# Fitting a minibinder to a SUKH-4 family immunity protein

The surface our binder covers is a patch of aromatic and aliphatic side chains, drawn from helices, strands and loops and bordered by acidic residues. It belongs to a SUKH-4 family immunity protein from Deinococcus, and our sequence may be just one domain of that protein.

Here is the target: MSTSVNELEQLICQEWHGQLLQQTGNPAVLNRVTLDFLERVGLPEKATDGAMFNMAFLPADQFQSVVDAVDRGTVIGTVDHEHPLVVRESDGFVFIAEKSPWFFLNSSLTALLGCVAMYHREFILNPEDAGEPDGGDDADGIGTPVTRARAQRLRERLEHLDADALNPALGDADGVTYWGFIVEEIEAGII

And here is the starting binder, 65 residues long: MTKEELAKFLEKMIKETGSFDKAREIAKEIFGNNPEYKELYKLALKKIDFFERKDKLLSGGKIKN

The predicted pose of the binder on its target:
């Protein structure tokens, strides 16, 4: 637990060096783990940029409480300029909450930012894994040995950083989590 | 054209037309009738399919087919 949190925070600080705004006076509806992260580490000042999604975070005085049938949470930002990013009060799980049920993303805000940092540095900025069509045997359109290996590396990195990121029990009706969808996109050579 | 440039172009077309099927028609007109763009056209269709799946997963299908 503490070793994984340290690794996640190192990824976050390396990715957003000098651009994290620590926040105090955060809304009371956030759970203790989330409040500690916001006060000690903070959130990126500027919107993230990436092939899979763009995140933008609200200032703490603009965080908004949200409730659906059984869950309470706090809107702390958006994904892709429109989908609410919500931290659930009870356990700190992070969701994309456009509609009910909320769509699971990561088991904590720390895990989300760490996984996004890892993904950006190791998969988006790595030109040797850029996934050009290689002209090889891709008759099925599912991907090539290169893109399948790349997807497996992403799966392994995600499972290490957040054991719940690919957990089918937290996925949609087909057991697919948001990160699971991204892994599939990598395998297909889309990203 | 990079994968990122293609994705941004297709996302714009989907947004402007309000339809994944119209975006596929545009992709066919631009890329699908020229043999030099065969691989780019295949990639474009895959990207539109993934944008459509993403729309269903995140919003329940706001954009038309």
């Amino acid at each position: 637990m503490s070793t994984s949190v340290n690794e996640l925070e190192q990824l976050i600080c390396q990715e957003w060096h000098g651009q994290l705004l620590q926040q105090t006076g955060n809304p009371a509806v956030l759970n203790r783990v989330t409040l500690d992260f916001l006060e000690r580490v903070g959130l990126p000042e500027k919107a993230t940029d990436g092939a899979m999604f763009n995140m933008a975070f609200l200032p703490a005085d603009q965080f908004q409480s949200v409730v659906d049938a059984v869950d309470r949470g706090t809107v702390i930002g958006t994904v892709d300029h429109e989908h609410p990013l919500v931290v659930r009060e009870s356990d700190g799980f992070v969701f994309i909450a456009e509609k009910s049920p909320w769509f699971f993303l990561n088991s904590s805000l720390t895990a989300l930012l760490g996984c996004v940092a890892m993904y950006h540095r190791e998969f988006i900025l790595n030109p040797e894994d850029a996934g050009e069509p290689d002209g090889g045997d891709d008759a099925d359109g599912i991907g090539t040995p290169v893109t399948r290996a790349r997807a497996q590396r992403l799966r392994e990195r995600l499972e290490h950083l957040d054991a719940d990121a690919l957990n089918p029990a937290l996925g949609d009706a087909d057991g697919v989590t948001y990160w699971g969808f991204i892994v599939e996109e990598i395998e297909a050579g889309i990203i | 054209m990079t994968k990122e440039e293609l994705a941004k172009f297709l996302e714009k077309m989907i947004k402007e037309t309000g339809s994944f099927d119209k975006a596929r028609e545009i992709a066919k007109e631009i890329f699908g009738n020229n043999p030099e763009y065969k691989e780019l056209y295949k990639l474009a269709l895959k990207k539109i399919d993934f944008f459509e799946r993403k729309d269903k997963l995140l919003s329940g299908g706001k954009i038309k087919n």

Every structure and outcome here is a computer prediction, and real binding may differ.

At the start, the binder's third helix makes most of the contacts. Its F50, R53, K54 and L57 surround the target's F181, while its L58 sits among the target's H83, I96, F103 and Y178. Each round mutates the best design so far, which we call the parent. Mutations are always in the binder.

## 1. F50L+K56M

Under F50L+K56M, predicted interaction with the target is strongly disfavoured. In the parent, F50 lies against the target's F181, E184, E185, A188 and I190, while K56 only grazes its K99. The variant cannot be placed reliably. Leucine may be too small to replace that ring, though we cannot separate the two mutations.

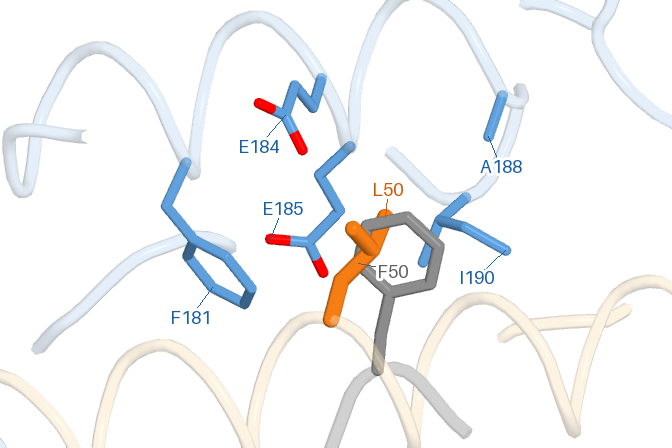
F50L, laid onto the parent's pose near target F181, E184 and I190, with the old side chain gray, the new one orange and target residues blue. Here and below, any dashes link polar atoms that lie close in one sampled model; the discussion ignores those that don't recur across predictions.

## 2. L58W

Scoring L58W suggests poorer binding. Tryptophan keeps leucine's neighbours and also reaches the target's V79, while the binder's K46 gains a hydrogen bond to the target's G135 backbone and a salt bridge with D137. The added contacts do not explain the decline; perhaps the bulky ring fits awkwardly.

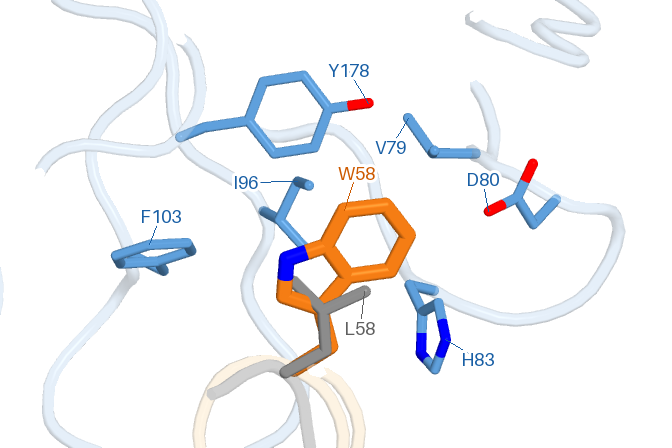
L58W among target V79, H83, I96, F103 and Y178.

## 3. K3R+L58N

In the model, K3R+L58N appears to compromise binding severely. The parent's K3 hydrogen-bonds to the target's G189 backbone, and the variant's position is too uncertain to tell whether arginine does too. I suspect asparagine more, since it brings a polar amide to leucine's largely nonpolar pocket.

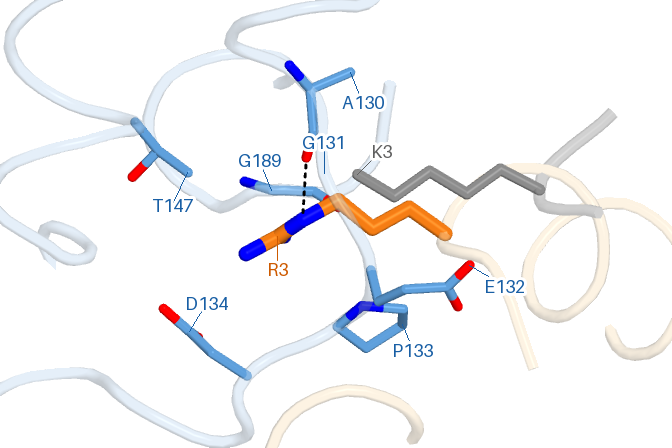
K3R near target E132, P133 and G189.

## 4. R53H

All told, the R53H variant is predicted to bind more weakly. Histidine still touches the target's F181 but loses arginine's salt bridge with E184. Being shorter and mostly uncharged, it is probably a poorer partner for that glutamate.

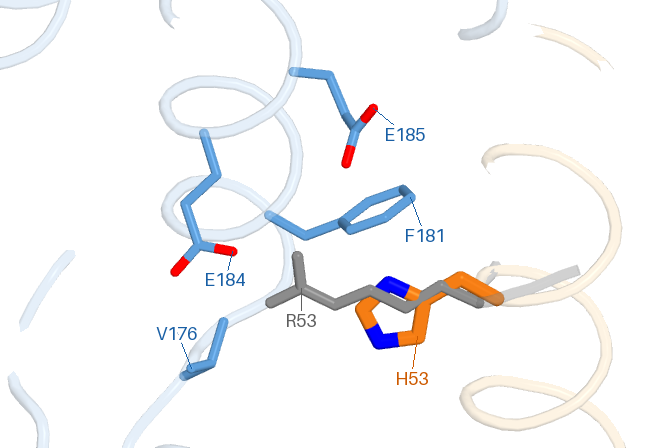
R53H beside target F181 and E184.

## 5. K54R+S59W

After K54R+S59W, we expect the binder to hold on more loosely than the parent. There, K54 pairs with the target's D80 and leans on F181, and S59 touches E98. Arginine keeps the charge, so added bulk at either position may be the trouble, but we have no dependable pose to check.

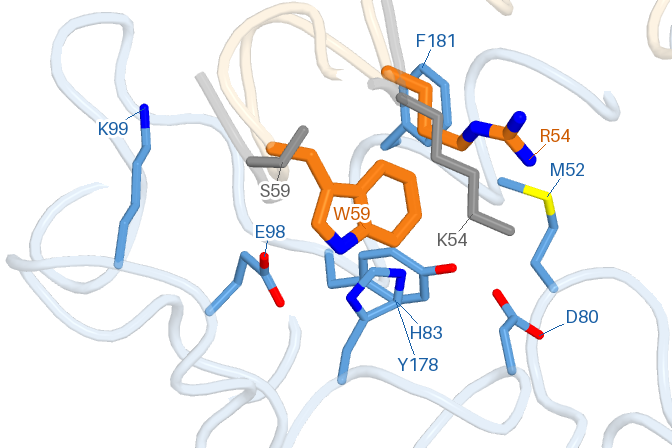
K54R and S59W near target D80, E98 and F181.

## 6. F50Y+L58N

Under F50Y+L58N, the modelled interaction is heavily disfavoured, with no clear placement. Both mutations add polar groups where the parent has hydrophobic contact, around the target's F181 and F103. L58N also featured in round 3, so we cannot convict tyrosine on this evidence.

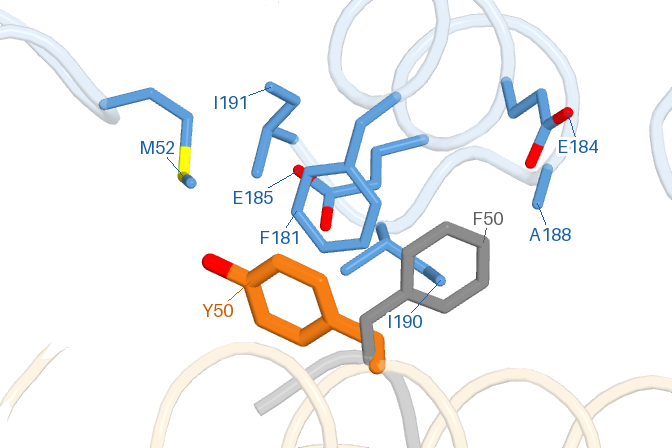
F50Y near target F181, E185 and I190.

## 7. K3F

Scoring K3F suggests essentially unchanged binding, and we keep the parent. Phenylalanine gives up the hydrogen bond to the target's G189 and just brushes A51. The binder shifts: its K46 takes over the G189 backbone, and its F50 trades the target's I190 for I182. Its K47 loses a hydrogen bond to I190, and its R53 the bridge to E184. Gains and losses may roughly cancel.

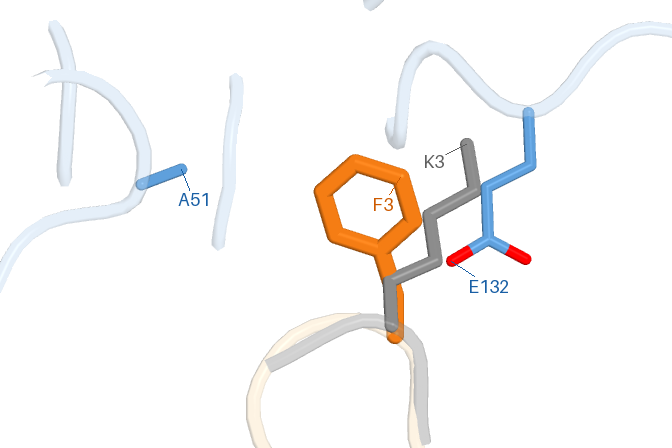
K3F near target A51 and E132, with the old binder laid onto the new pose.

## 8. L43M+K54H

By our calculation, L43M+K54H appears to compromise binding. The parent's L43 only skims the target's G189 and I190, whereas K54 supplies a positive charge to D80. Histidine would largely remove that charge, a plausible cause, though the variant's contacts cannot be trusted.

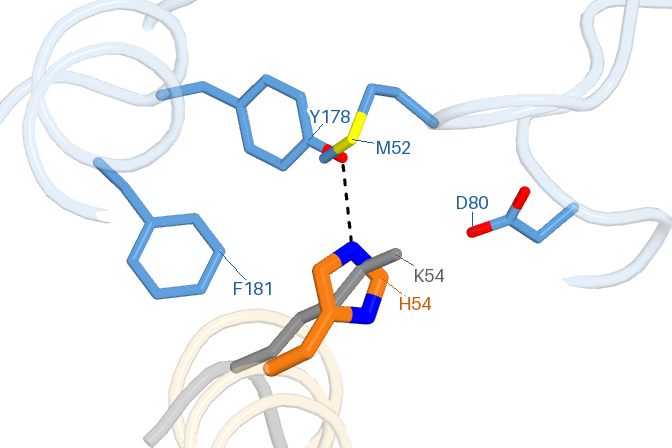
K54H near target D80, Y178 and F181.

## 9. K54G

All told, the K54G variant is expected to bind more weakly. The salt bridge with the target's D80 disappears and contact with F181 nearly vanishes; a new bridge from the binder's K62 to the target's E82 does not compensate. Lysine probably contributes both its charged tip and its hydrocarbon stem, and glycine may also loosen the helix.

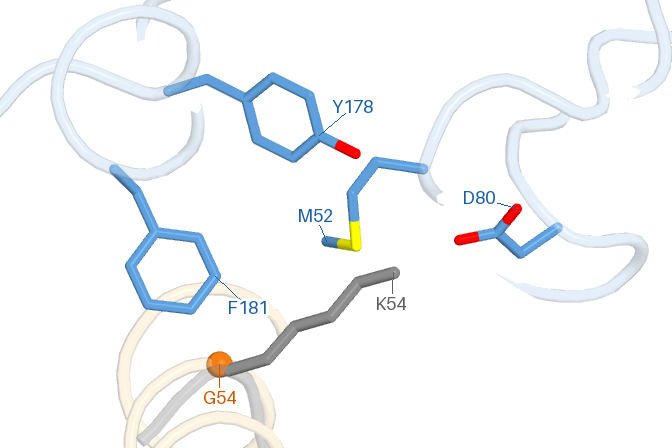
K54G near target D80 and F181.

## 10. F50L+R53I

After F50L+R53I, the predicted hold is far looser than the parent's, and no convincing arrangement emerges. This pair removes both the ring beside the target's F181 and the charge facing E184. Either loss could matter.

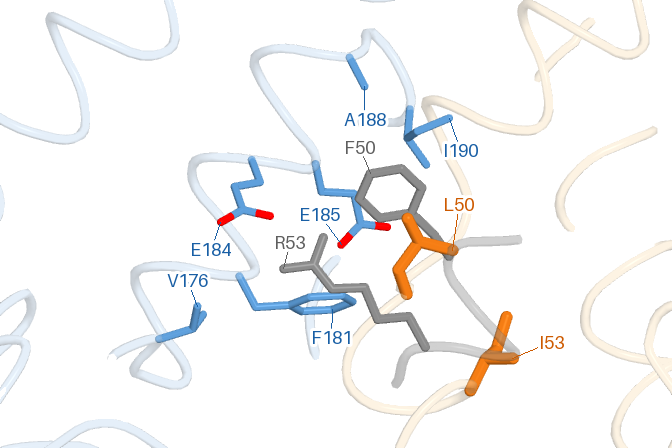
F50L and R53I, laid onto the parent's pose near target F181, E184 and I190.

## 11. L58E+G60W

Under L58E+G60W, computed interaction is strongly disfavoured. Glutamate brings a negative charge to leucine's pocket on an already acidic target, and tryptophan replaces a loop glycine that hardly meets the target's K99. Burying a charge would be costly, but without a reliable pose that remains a guess.

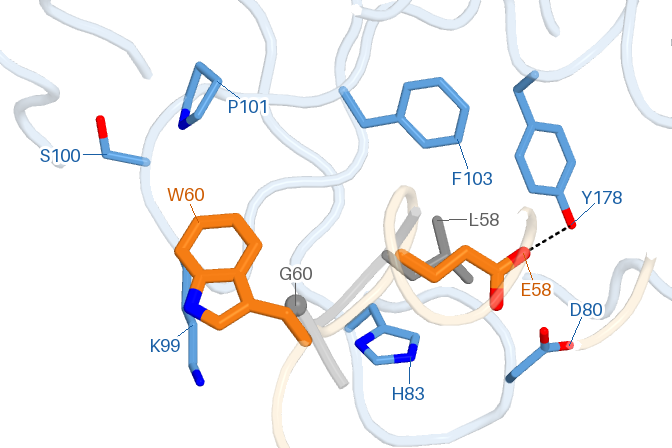
L58E and G60W near target H83, K99, F103 and Y178.

## 12. K46R+L58P

Scoring K46R+L58P suggests much poorer binding, with the placement unresolved. The parent's K46 engages the target's D138, I190 and A188 backbone, which arginine might also manage. Proline is the likelier culprit, since it can disrupt the helix as well as remove leucine's contacts.

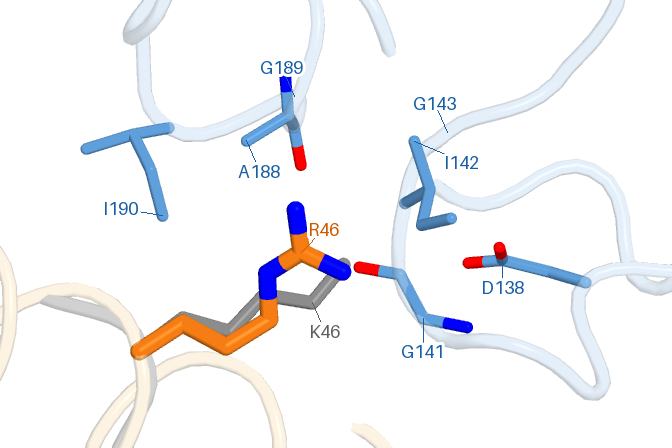
K46R, laid onto the parent's pose near target D138, A188 and I190.

## 13. E11Y

In the model, E11Y appears to boost binding, and this variant becomes the parent. The glutamate, on the first helix, has no steady target contact. Tyrosine only lightly touches the target's E82, but the binder's K15 now forms a salt bridge with that residue. Removing a negative charge near E82 may matter as much as adding the ring.

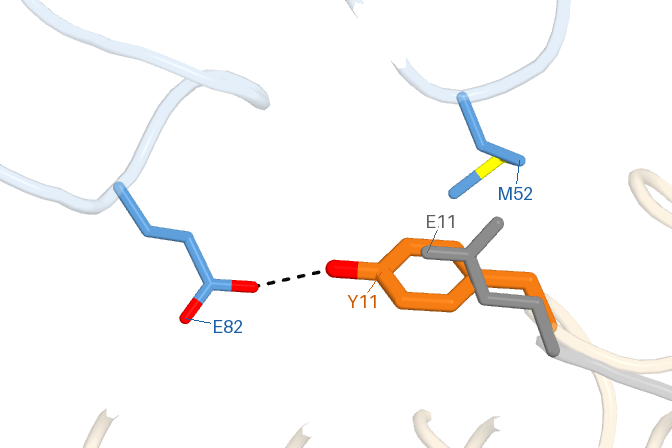
E11Y near target M52 and E82.

## 14. F50N+R53Y

All told, F50N+R53Y is predicted to bind much more weakly than our new parent. Asparagine hydrogen-bonds to the target's E185 and still touches F181 and I190, but loses E184 and A188. Tyrosine keeps F181 and forfeits the E184 salt bridge. The binder's K46 also loses its bond to the target's A188, while its K62 gains contact with E98. The new interactions apparently cannot replace the ring and the charge.

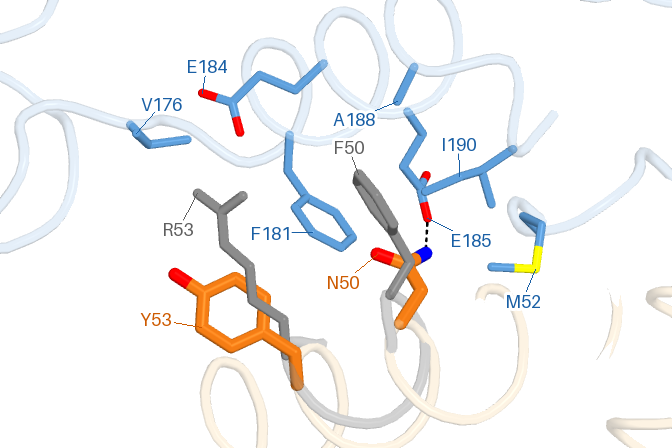
F50N and R53Y beside target F181, E184, E185 and I190.

## 15. K47M+R53K

After K47M+R53K, we expect a far tighter hold than the parent's, so both mutations carry forward. Methionine keeps contact with the target's I190 and adds M52, a natural match for a flexible nonpolar chain. Lysine at 53 preserves the F181 contact and the E184 salt bridge.

The first helix also gains: its A7 meets the target's M52, and its E4 touches G50 and hydrogen-bonds to the A51 backbone. The binder's K54 loses its contacts with the target's Y178. Methionine is a tempting explanation, but neither mutation is tested alone.

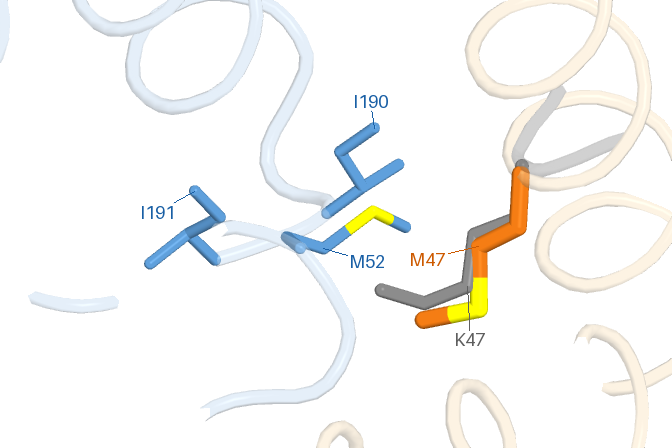
K47M beside target M52, I190 and I191.

## 16. K3Q

Under K3Q, predicted interaction is disfavoured. In this parent, K3 hydrogen-bonds to the backbones of the target's A130 and G189 and rests against P133 and I191. Glutamine keeps only the G189 bond. Lysine has more to lose here than in round 7, which may explain why replacing it now costs something.

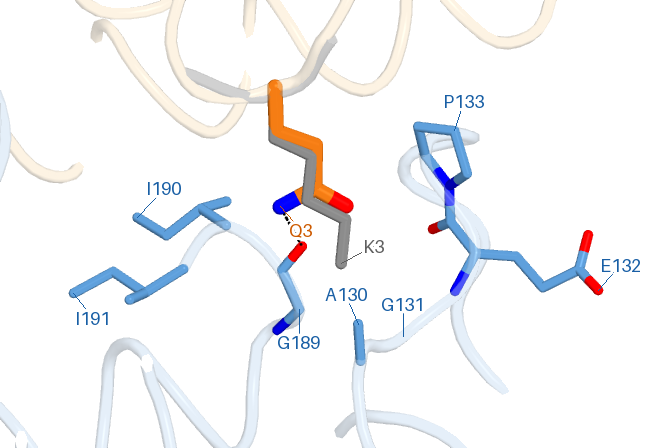
K3Q near target A130, P133, G189 and I191.

## 17. I26K

Scoring I26K suggests about the same binding, and the parent stays. Neither side chain at this second-helix position makes steady contact with the target. The binder's K54 loses a salt bridge with the target's E185, without evident cost.

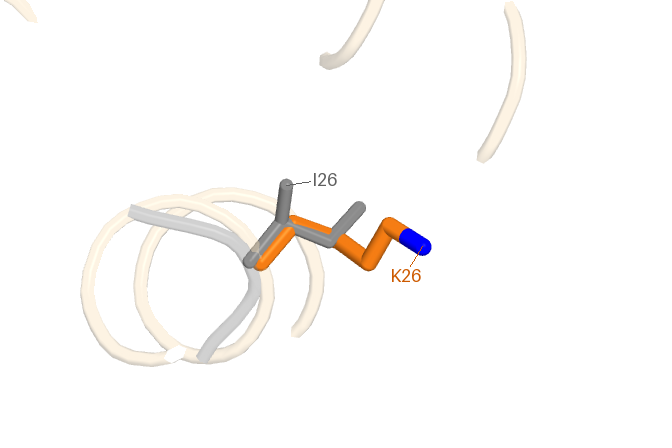
I26K, with no target residue close enough to be drawn.

## What this target wants

Our best design carries E11Y+K47M+R53K. It has a confidently modelled interface and is predicted to bind far better than the starting binder.

Here is its sequence: MTKEELAKFLYKMIKETGSFDKAREIAKEIFGNNPEYKELYKLALKMIDFFEKKDKLLSGGKIKN

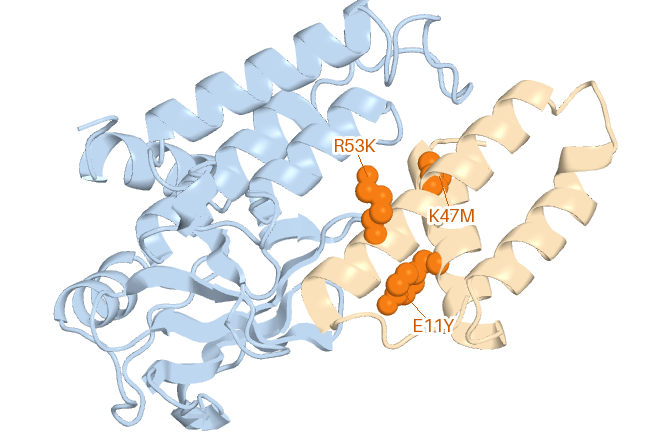
The final complex, with the target pale blue, the binder pale orange and side chains that differ from the start as orange spheres.

The predictions favour a hydrophobic centre on the binder's third helix: phenylalanine at 50 against the target's F181 and I190, and leucine at 58 among H83, I96, F103 and Y178. The binder's L57, never varied, adjoins them. Around this centre, they favour long, positive side chains, with K53 facing the target's E184, K54 facing D80 and E185, and K46 reaching D137.

Coverage extends through methionine at 47 against the target's M52, favoured together with K53. On the first helix, the predictions prefer tyrosine to glutamate at 11, near the target's H81 and E82, and lysine to glutamine at 3.

They argue against tryptophan at 58, histidine at 53 and glycine at 54. On the evidence of paired mutations alone, they also discourage shrinking the side chain at 50 or putting a polar residue, a charge or proline at 58.